# A nanobody against 5-carboxymethyl-2-hydroxymuconate isomerase

The target is 5-carboxymethyl-2-hydroxymuconate isomerase: MPHLSLEYSANLRGKVDFTELCLKLRDAVLGTGLFEIGAIRVRAFEASAWAVADALPENGFVDMSFRIGKGRSQEEKKRAGEAIFSTATNAMSRLLETQNFALSLEIREIESTLSWKKNAMHDRLRKQ

The starting nanobody, numbered sequentially along its chain: EVQLVESGGGLVQAGGSLRLSCVASGITIGDDILAWYRQPPGNERDWVATIAPTFTFYADSVKGRFTVSRDNAKNTLYLQMNSLEPEDTATYYCWDFTKYIWGQGTLVTVSS

Computed backbone of the complex, before any changes:
Amino acid sequence: MPHLSLEYSANLRGKVDFTELCLKLRDAVLGTGLFEIGAIRVRAFEASAWAVADALPENGFVDMSFRIGKGRSQEEKKRAGEAIFSTATNAMSRLLETQNFALSLEIREIESTLSWKKNAMHDRLRKQ
Amino acid sequence: EVQLVESGGGLVQAGGSLRLSCVASGITIGDDILAWYRQPPGNERDWVATIAPTFTFYADSVKGRFTVSRDNAKNTLYLQMNSLEPEDTATYYCWDFTKYIWGQGTLVTVSS
């Protein structure tokens, strides 16, 4: 259910280790105390074509979308956003010191009646 | 050997204070995301607090009474527990989210 998706411009290759960033972000989501480990998914998608702001070739971005189920308070959702965004900000601090990088995060709630799931990892992880 | 070892638990009267320690050995906690959990008798483990380089969060039940902190030079995570209540009785565990390691736990008993 908590699904974190990153979209990034291809010119960030070699500037960010996105595999390591996904691991750090998974840990940050767990660190909120709001989500069960078996439900967490973090993934990154590379944009092979992009245009950012004034279209300078050095302009890059990371957009983050966090989808969660309904039922959490505004304070809980803000806690999740703060954990994700501060972790991302810290990991990409060198890019944020440039004049050519944009970082964003949004949280969206999913309708429970329009969600279908089978997740075998829950059974395995709950037995541990 | 890699391990987390909690200490500082014991018997305390309601309204009292305790400070728990969690010492890491065989690993360096560094900038790891660390947490305290507790397991009341006969119940599941509940999250208590998390400390990370860029954020610190508390469960609603302990806000204002508990403070999590770290001393990286001593490779140690702390939990300062003030204004203790009988409902705080539990085995307290430290957890490293980054390295995926639990401590063995320390028992806190709060008597009325």

All structures and binding changes here are computed, and none has been confirmed by measurement.

## CDR3 and CDR2 around target Gly31

The first variant carries Phe97His in the binder's CDR3, where phenylalanine rests against target Leu30 and Gly31. It is predicted to bind worse than the starting design. No reliable binding pose emerges, but the smaller, more polar ring is probably a poorer partner for this nonpolar patch.

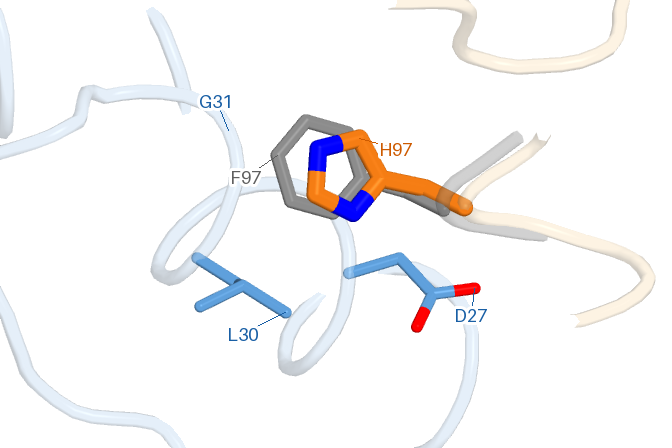
Phe97His beside target Asp27, Leu30 and Gly31, with the old side chain gray, the new one orange and the target's residues blue. These views use one predicted model apiece and draw its polar contacts as dashes; the text goes by what most predictions agree on, which may be fewer bonds.

In CDR2, Phe57Tyr adds a hydroxyl to a ring that lies against target Thr32, Arg79 and Ala83. The swap is predicted to destabilize the complex greatly, and the binder's placement becomes uncertain. The hydroxyl may lack room or a hydrogen-bond partner.

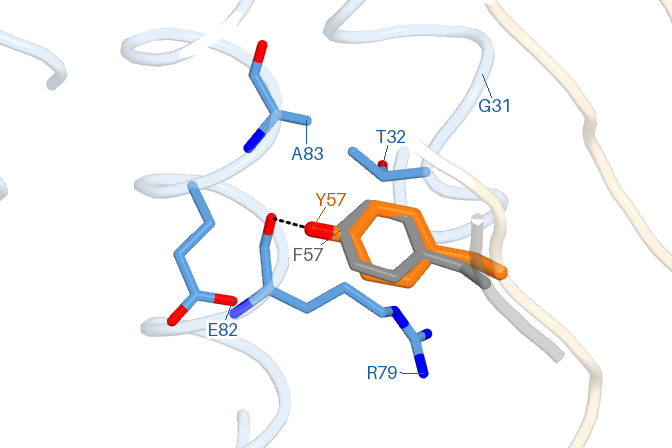
Phe57Tyr among target Gly31, Thr32, Arg79, Glu82 and Ala83.

Thr50Lys replaces a CDR2 threonine that touches target Gly31 and hydrogen-bonds to its backbone. A much weaker binder is expected, with no dependable pose. So close an approach to the backbone likely leaves no space for a long, charged side chain.

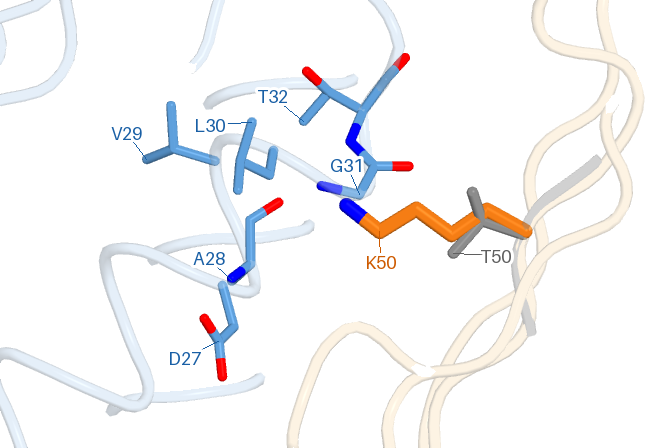
Thr50Lys overlaid on the earlier design's pose, with target residues Asp27 through Thr32.

## The contacts with target Asp27

Ile33Val removes a carbon from a CDR1 side chain that contacts target Asp27 and Ala28. This variant is predicted to bind better and becomes the best design so far. Valine keeps the contact with Asp27 and loses the one with Ala28, while binder Thr98 gains a hydrogen bond to Asp27. The shorter side chain may let the neighboring CDR3 settle against the target.

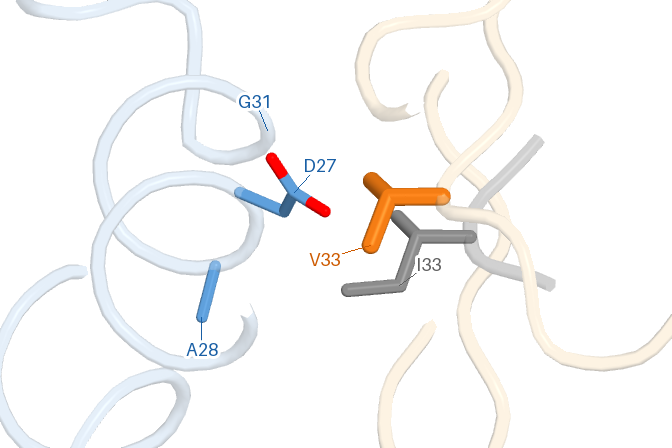
Ile33Val near target Asp27, Ala28 and Gly31.

With Val33 carried forward, Thr98Ile alters the CDR3 residue that now hydrogen-bonds to target Asp27. The swap is predicted to impair binding severely, and the model finds no convincing arrangement. Isoleucine is branched like threonine but has no hydroxyl, so it presumably leaves the carboxylate short of a partner.

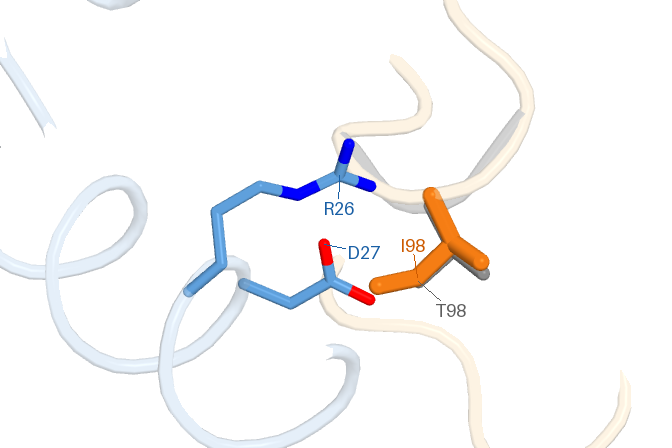
Thr98Ile overlaid on the earlier design's pose, beside target Arg26 and Asp27.

## CDR2 along the helix from target Arg79 to Asn90

Binder Thr54 hydrogen-bonds to target Ser86 and lies against both Ser86 and Asn90. With Thr54Asn, predicted binding is about unchanged, and the design retains threonine. Asparagine hydrogen-bonds to Ser86 and Thr87 but gives up the contact with Asn90, which seems to be an even trade.

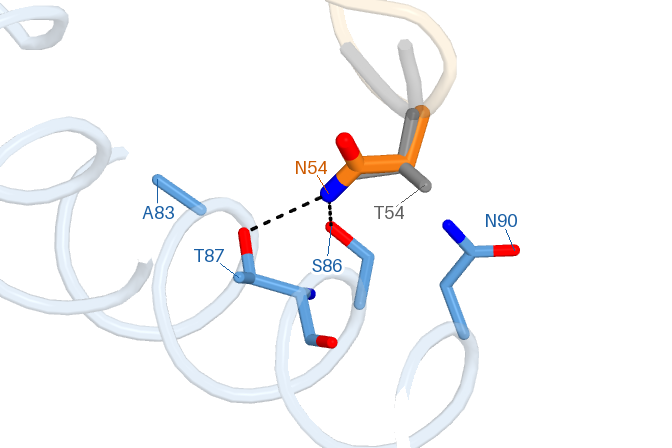
Thr54Asn with target Ala83, Ser86, Thr87 and Asn90.

Thr54Asp puts a negative charge in place of the same threonine, next to target Ser86 and Asn90. The variant is inferior by the score to the best design so far. Aspartate still touches both residues, but its hydrogen bond goes to Asn90 instead of Ser86. That bond may not repay the cost of drawing a carboxylate partly out of water.

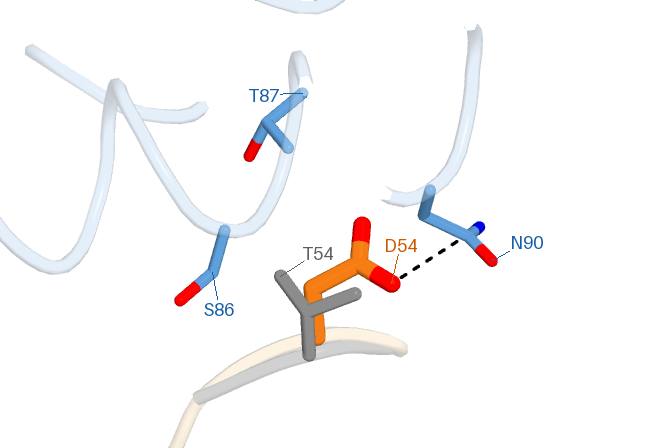
Thr54Asp facing target Ser86, Thr87 and Asn90.

Next, Phe55Tyr changes the binder ring that sits on target Ala28 and Ala83. It is predicted to bind far worse, and its position on the target is unresolved. Alanine side chains offer only methyl groups, so a hydroxyl here is probably crowded or left unpaired.

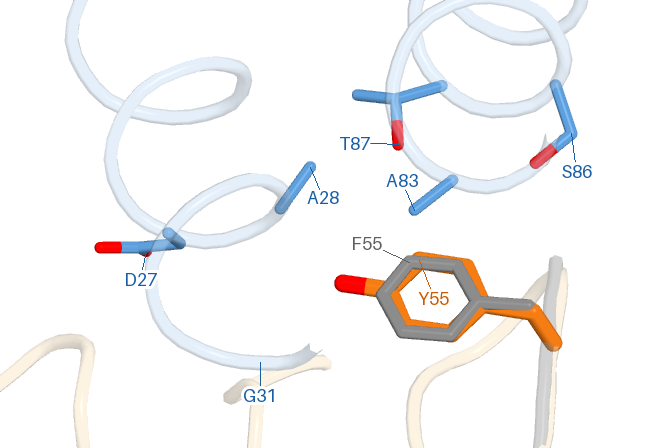
Phe55Tyr amid target Asp27, Ala28, Gly31, Ala83, Ser86 and Thr87.

Thr54Arg brings a long, positive side chain to the spot where threonine meets target Ser86 and Asn90. Strong destabilization of the complex is predicted, with no trustworthy pose. Taken with asparagine and aspartate, this suggests that the site prefers a compact, uncharged polar residue.

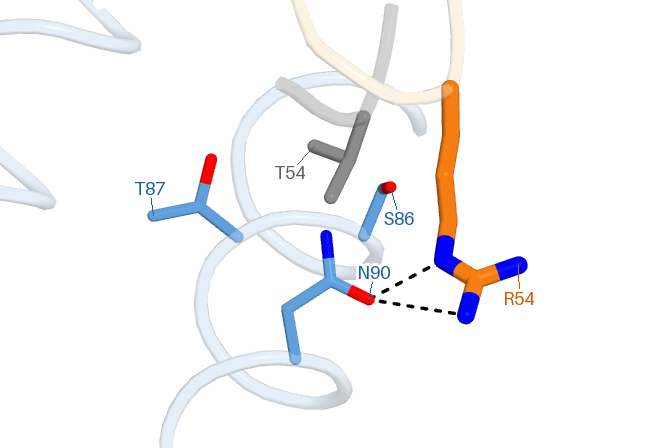
Thr54Arg next to target Ser86, Thr87 and Asn90.

Phe55Asn exchanges the ring on target Ala28 and Ala83 for a small amide. This variant is expected to be a much weaker binder, and it cannot be placed with confidence. Asparagine is likely too short and too polar to cover the alanines.

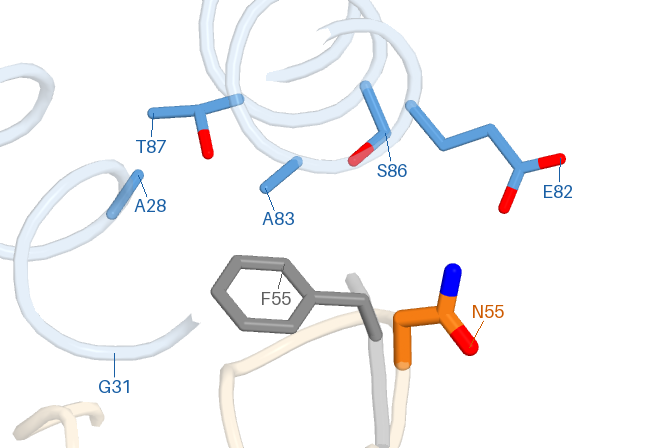
Phe55Asn overlaid on the earlier design's pose, with target Ala28, Gly31, Glu82, Ala83, Ser86 and Thr87.

Phe57Glu introduces an acid where the binder's ring contacts target Thr32, Arg79 and Ala83. Predicted binding is far worse, and no clear binding mode appears. Glutamate could in principle pair with Arg79, but it gives up the ring's surface and may also be repelled by nearby target Glu82.

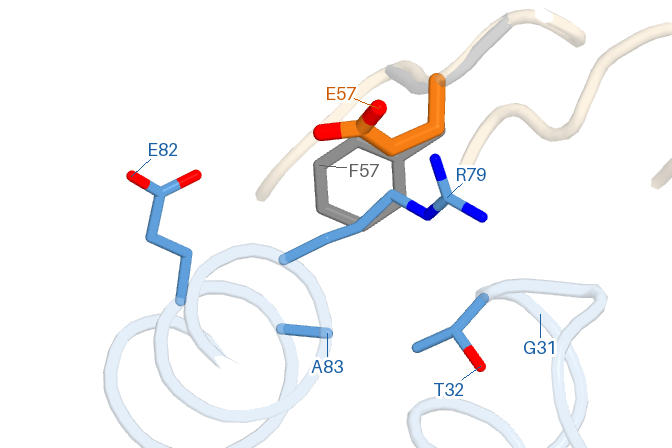
Phe57Glu overlaid on the earlier design's pose, near target Gly31, Thr32, Arg79, Glu82 and Ala83.

Phe57Ile offers the same target residues, Thr32, Arg79 and Ala83, a branched hydrocarbon in place of the ring. By the score it is far inferior, again without a settled pose. Being nonpolar is apparently not enough, and phenylalanine's flat shape and reach may matter as well.

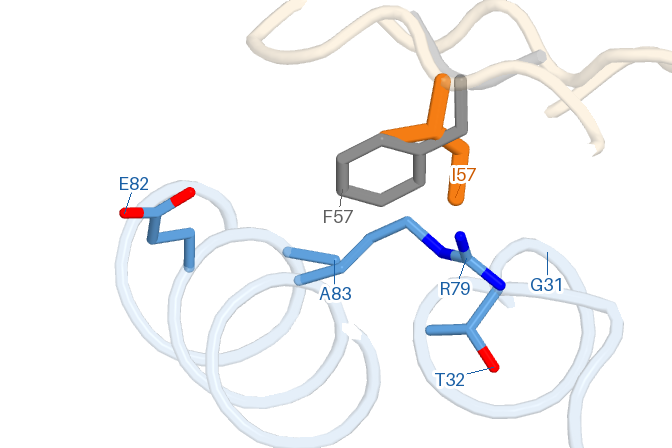
Phe57Ile with target Gly31, Thr32, Arg79, Glu82 and Ala83.

Phe57Asn sets a short amide where the ring spans target Thr32, Arg79 and Ala83. It is predicted to impair binding, though less than the earlier swaps at this position. Asparagine touches only Arg79, so lost packing is the likely cost. The contacts do not explain why it fares better than tyrosine or isoleucine.

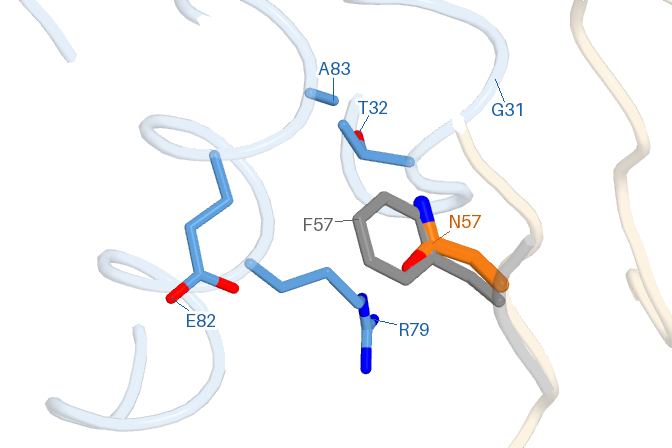
Phe57Asn beside target Gly31, Thr32, Arg79, Glu82 and Ala83.

## The binder residues facing target Asp27 to Gly31

Thr50Ser removes a methyl group from the binder residue that touches target Gly31 and hydrogen-bonds to its backbone. The swap is predicted to stabilize the complex and joins Val33 in the best design so far. Serine makes the same contacts, so they do not account for the gain. A smaller residue may simply fit more easily, which would agree with the result for lysine.

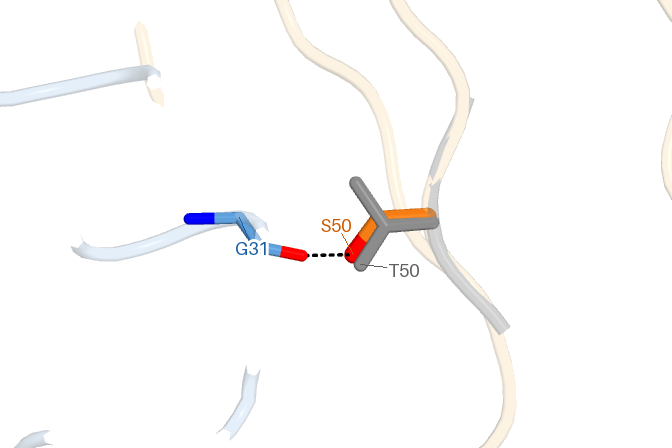
Thr50Ser at target Gly31.

In this updated design, binder Phe55 lies on target Gly31 as well as Ala28 and Ala83. Phe55His is predicted to bind much worse and yields no reliable pose. Tyrosine, asparagine and histidine all bring polar atoms to this site, which suggests that it favors a wholly nonpolar side chain.

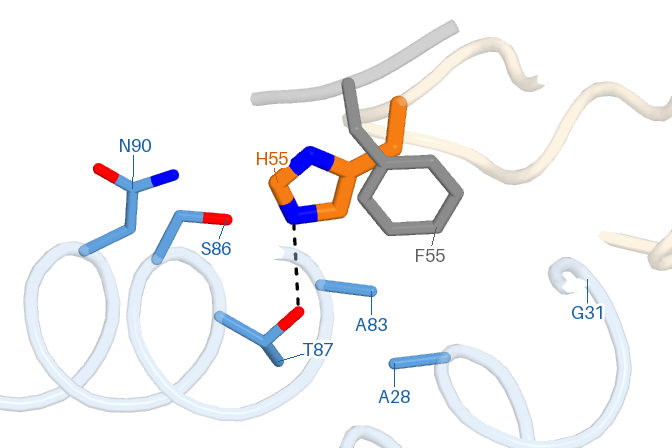
Phe55His among target Ala28, Gly31, Ala83, Ser86, Thr87 and Asn90.

Val33Leu lengthens the CDR1 residue that rests against target Asp27. The result is expected to be a far weaker binder, so valine stays. Leucine also touches Asp27, and the contacts alone do not explain the drop. Since valine is favored over isoleucine too, space is probably tight, and leucine's different branching may fit especially poorly.

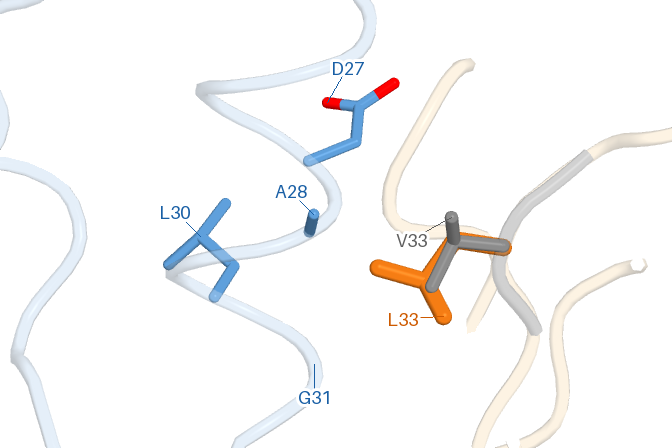
Val33Leu near target Asp27, Ala28, Leu30 and Gly31.

## CDR3 beside target Asp27

Thr98Arg replaces the binder threonine that hydrogen-bonds to target Asp27. It is predicted to improve binding greatly and is carried forward with Val33 and Ser50. Arginine forms salt bridges with target Glu20 and Asp27 and lies along Leu23. Its length and positive charge seem well matched to these acids, enough to outweigh the like charge of nearby target Arg26.

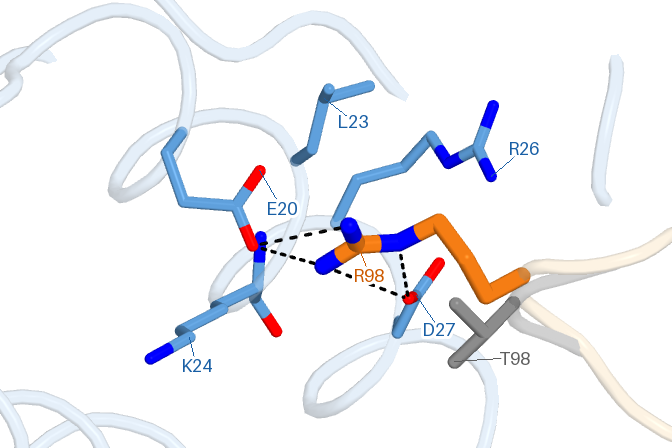
Thr98Arg with target Glu20, Leu23, Lys24, Arg26 and Asp27.

Arg98Trp substitutes a large, neutral ring system for the arginine that bridges target Glu20 and Asp27 and touches Leu23. The variant is far inferior by the score to the best design so far. Tryptophan packs against Leu23 and Lys24 and makes a backbone hydrogen bond with Asp27, but the salt bridges are gone. Charge pairing, more than bulk, appears to be what makes arginine valuable here.

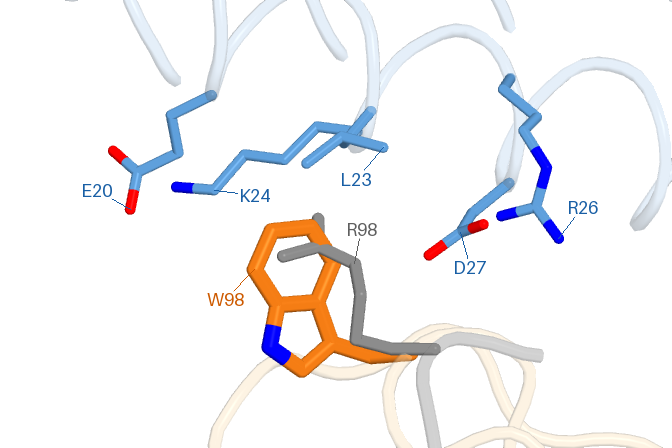
Arg98Trp with target Glu20, Leu23, Lys24, Arg26 and Asp27.

## The whole interface

The best design overall combines Ile33Val, Thr50Ser and Thr98Arg. It is predicted to bind far better than the starting nanobody, and its interface is modelled with confidence.

Its sequence is: EVQLVESGGGLVQAGGSLRLSCVASGITIGDDVLAWYRQPPGNERDWVASIAPTFTFYADSVKGRFTVSRDNAKNTLYLQMNSLEPEDTATYYCWDFRKYIWGQGTLVTVSS

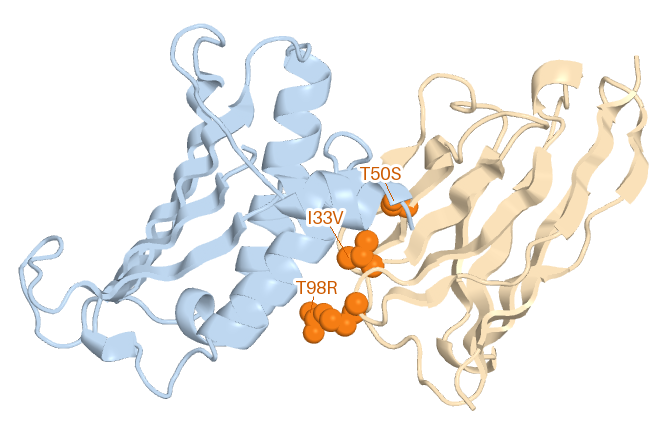
The final complex, with the target pale blue, the binder pale orange and the side chains that differ from the start shown as orange spheres.

The predictions favor a binder that lays phenylalanine rings on the target's central patch: Phe55 on Ala28 and Ala83, Phe57 on Thr32, Arg79 and Ala83, and Phe97 on Asp27, Leu30 and Gly31. Phe97 also makes a backbone hydrogen bond with target Arg26. Every replacement tried for these rings lowers predicted binding, even swaps as conservative as tyrosine at 55 and 57.

Binder Trp47 contacts target Thr32, Gly33 and Arg79, while binder Tyr100 touches target Ile37 and hydrogen-bonds to Gln128. Binder Lys63 sits near the like-charged target Arg79. None of these binder positions is varied, so their contributions remain untested.

Elsewhere the predictions favor small side chains where the chains come close: valine at binder position 33 against target Asp27, and serine at 50, bonded to the backbone of target Gly31. Position 54 does best with a compact, neutral hydrogen-bond partner for target Ser86, either threonine or asparagine. Position 98 favors arginine, which reaches target Glu20 and Asp27. The modelled results argue against extra bulk at 33 and 50, charge at 54, nonpolar residues at 98, and any polar substitute for the phenylalanines.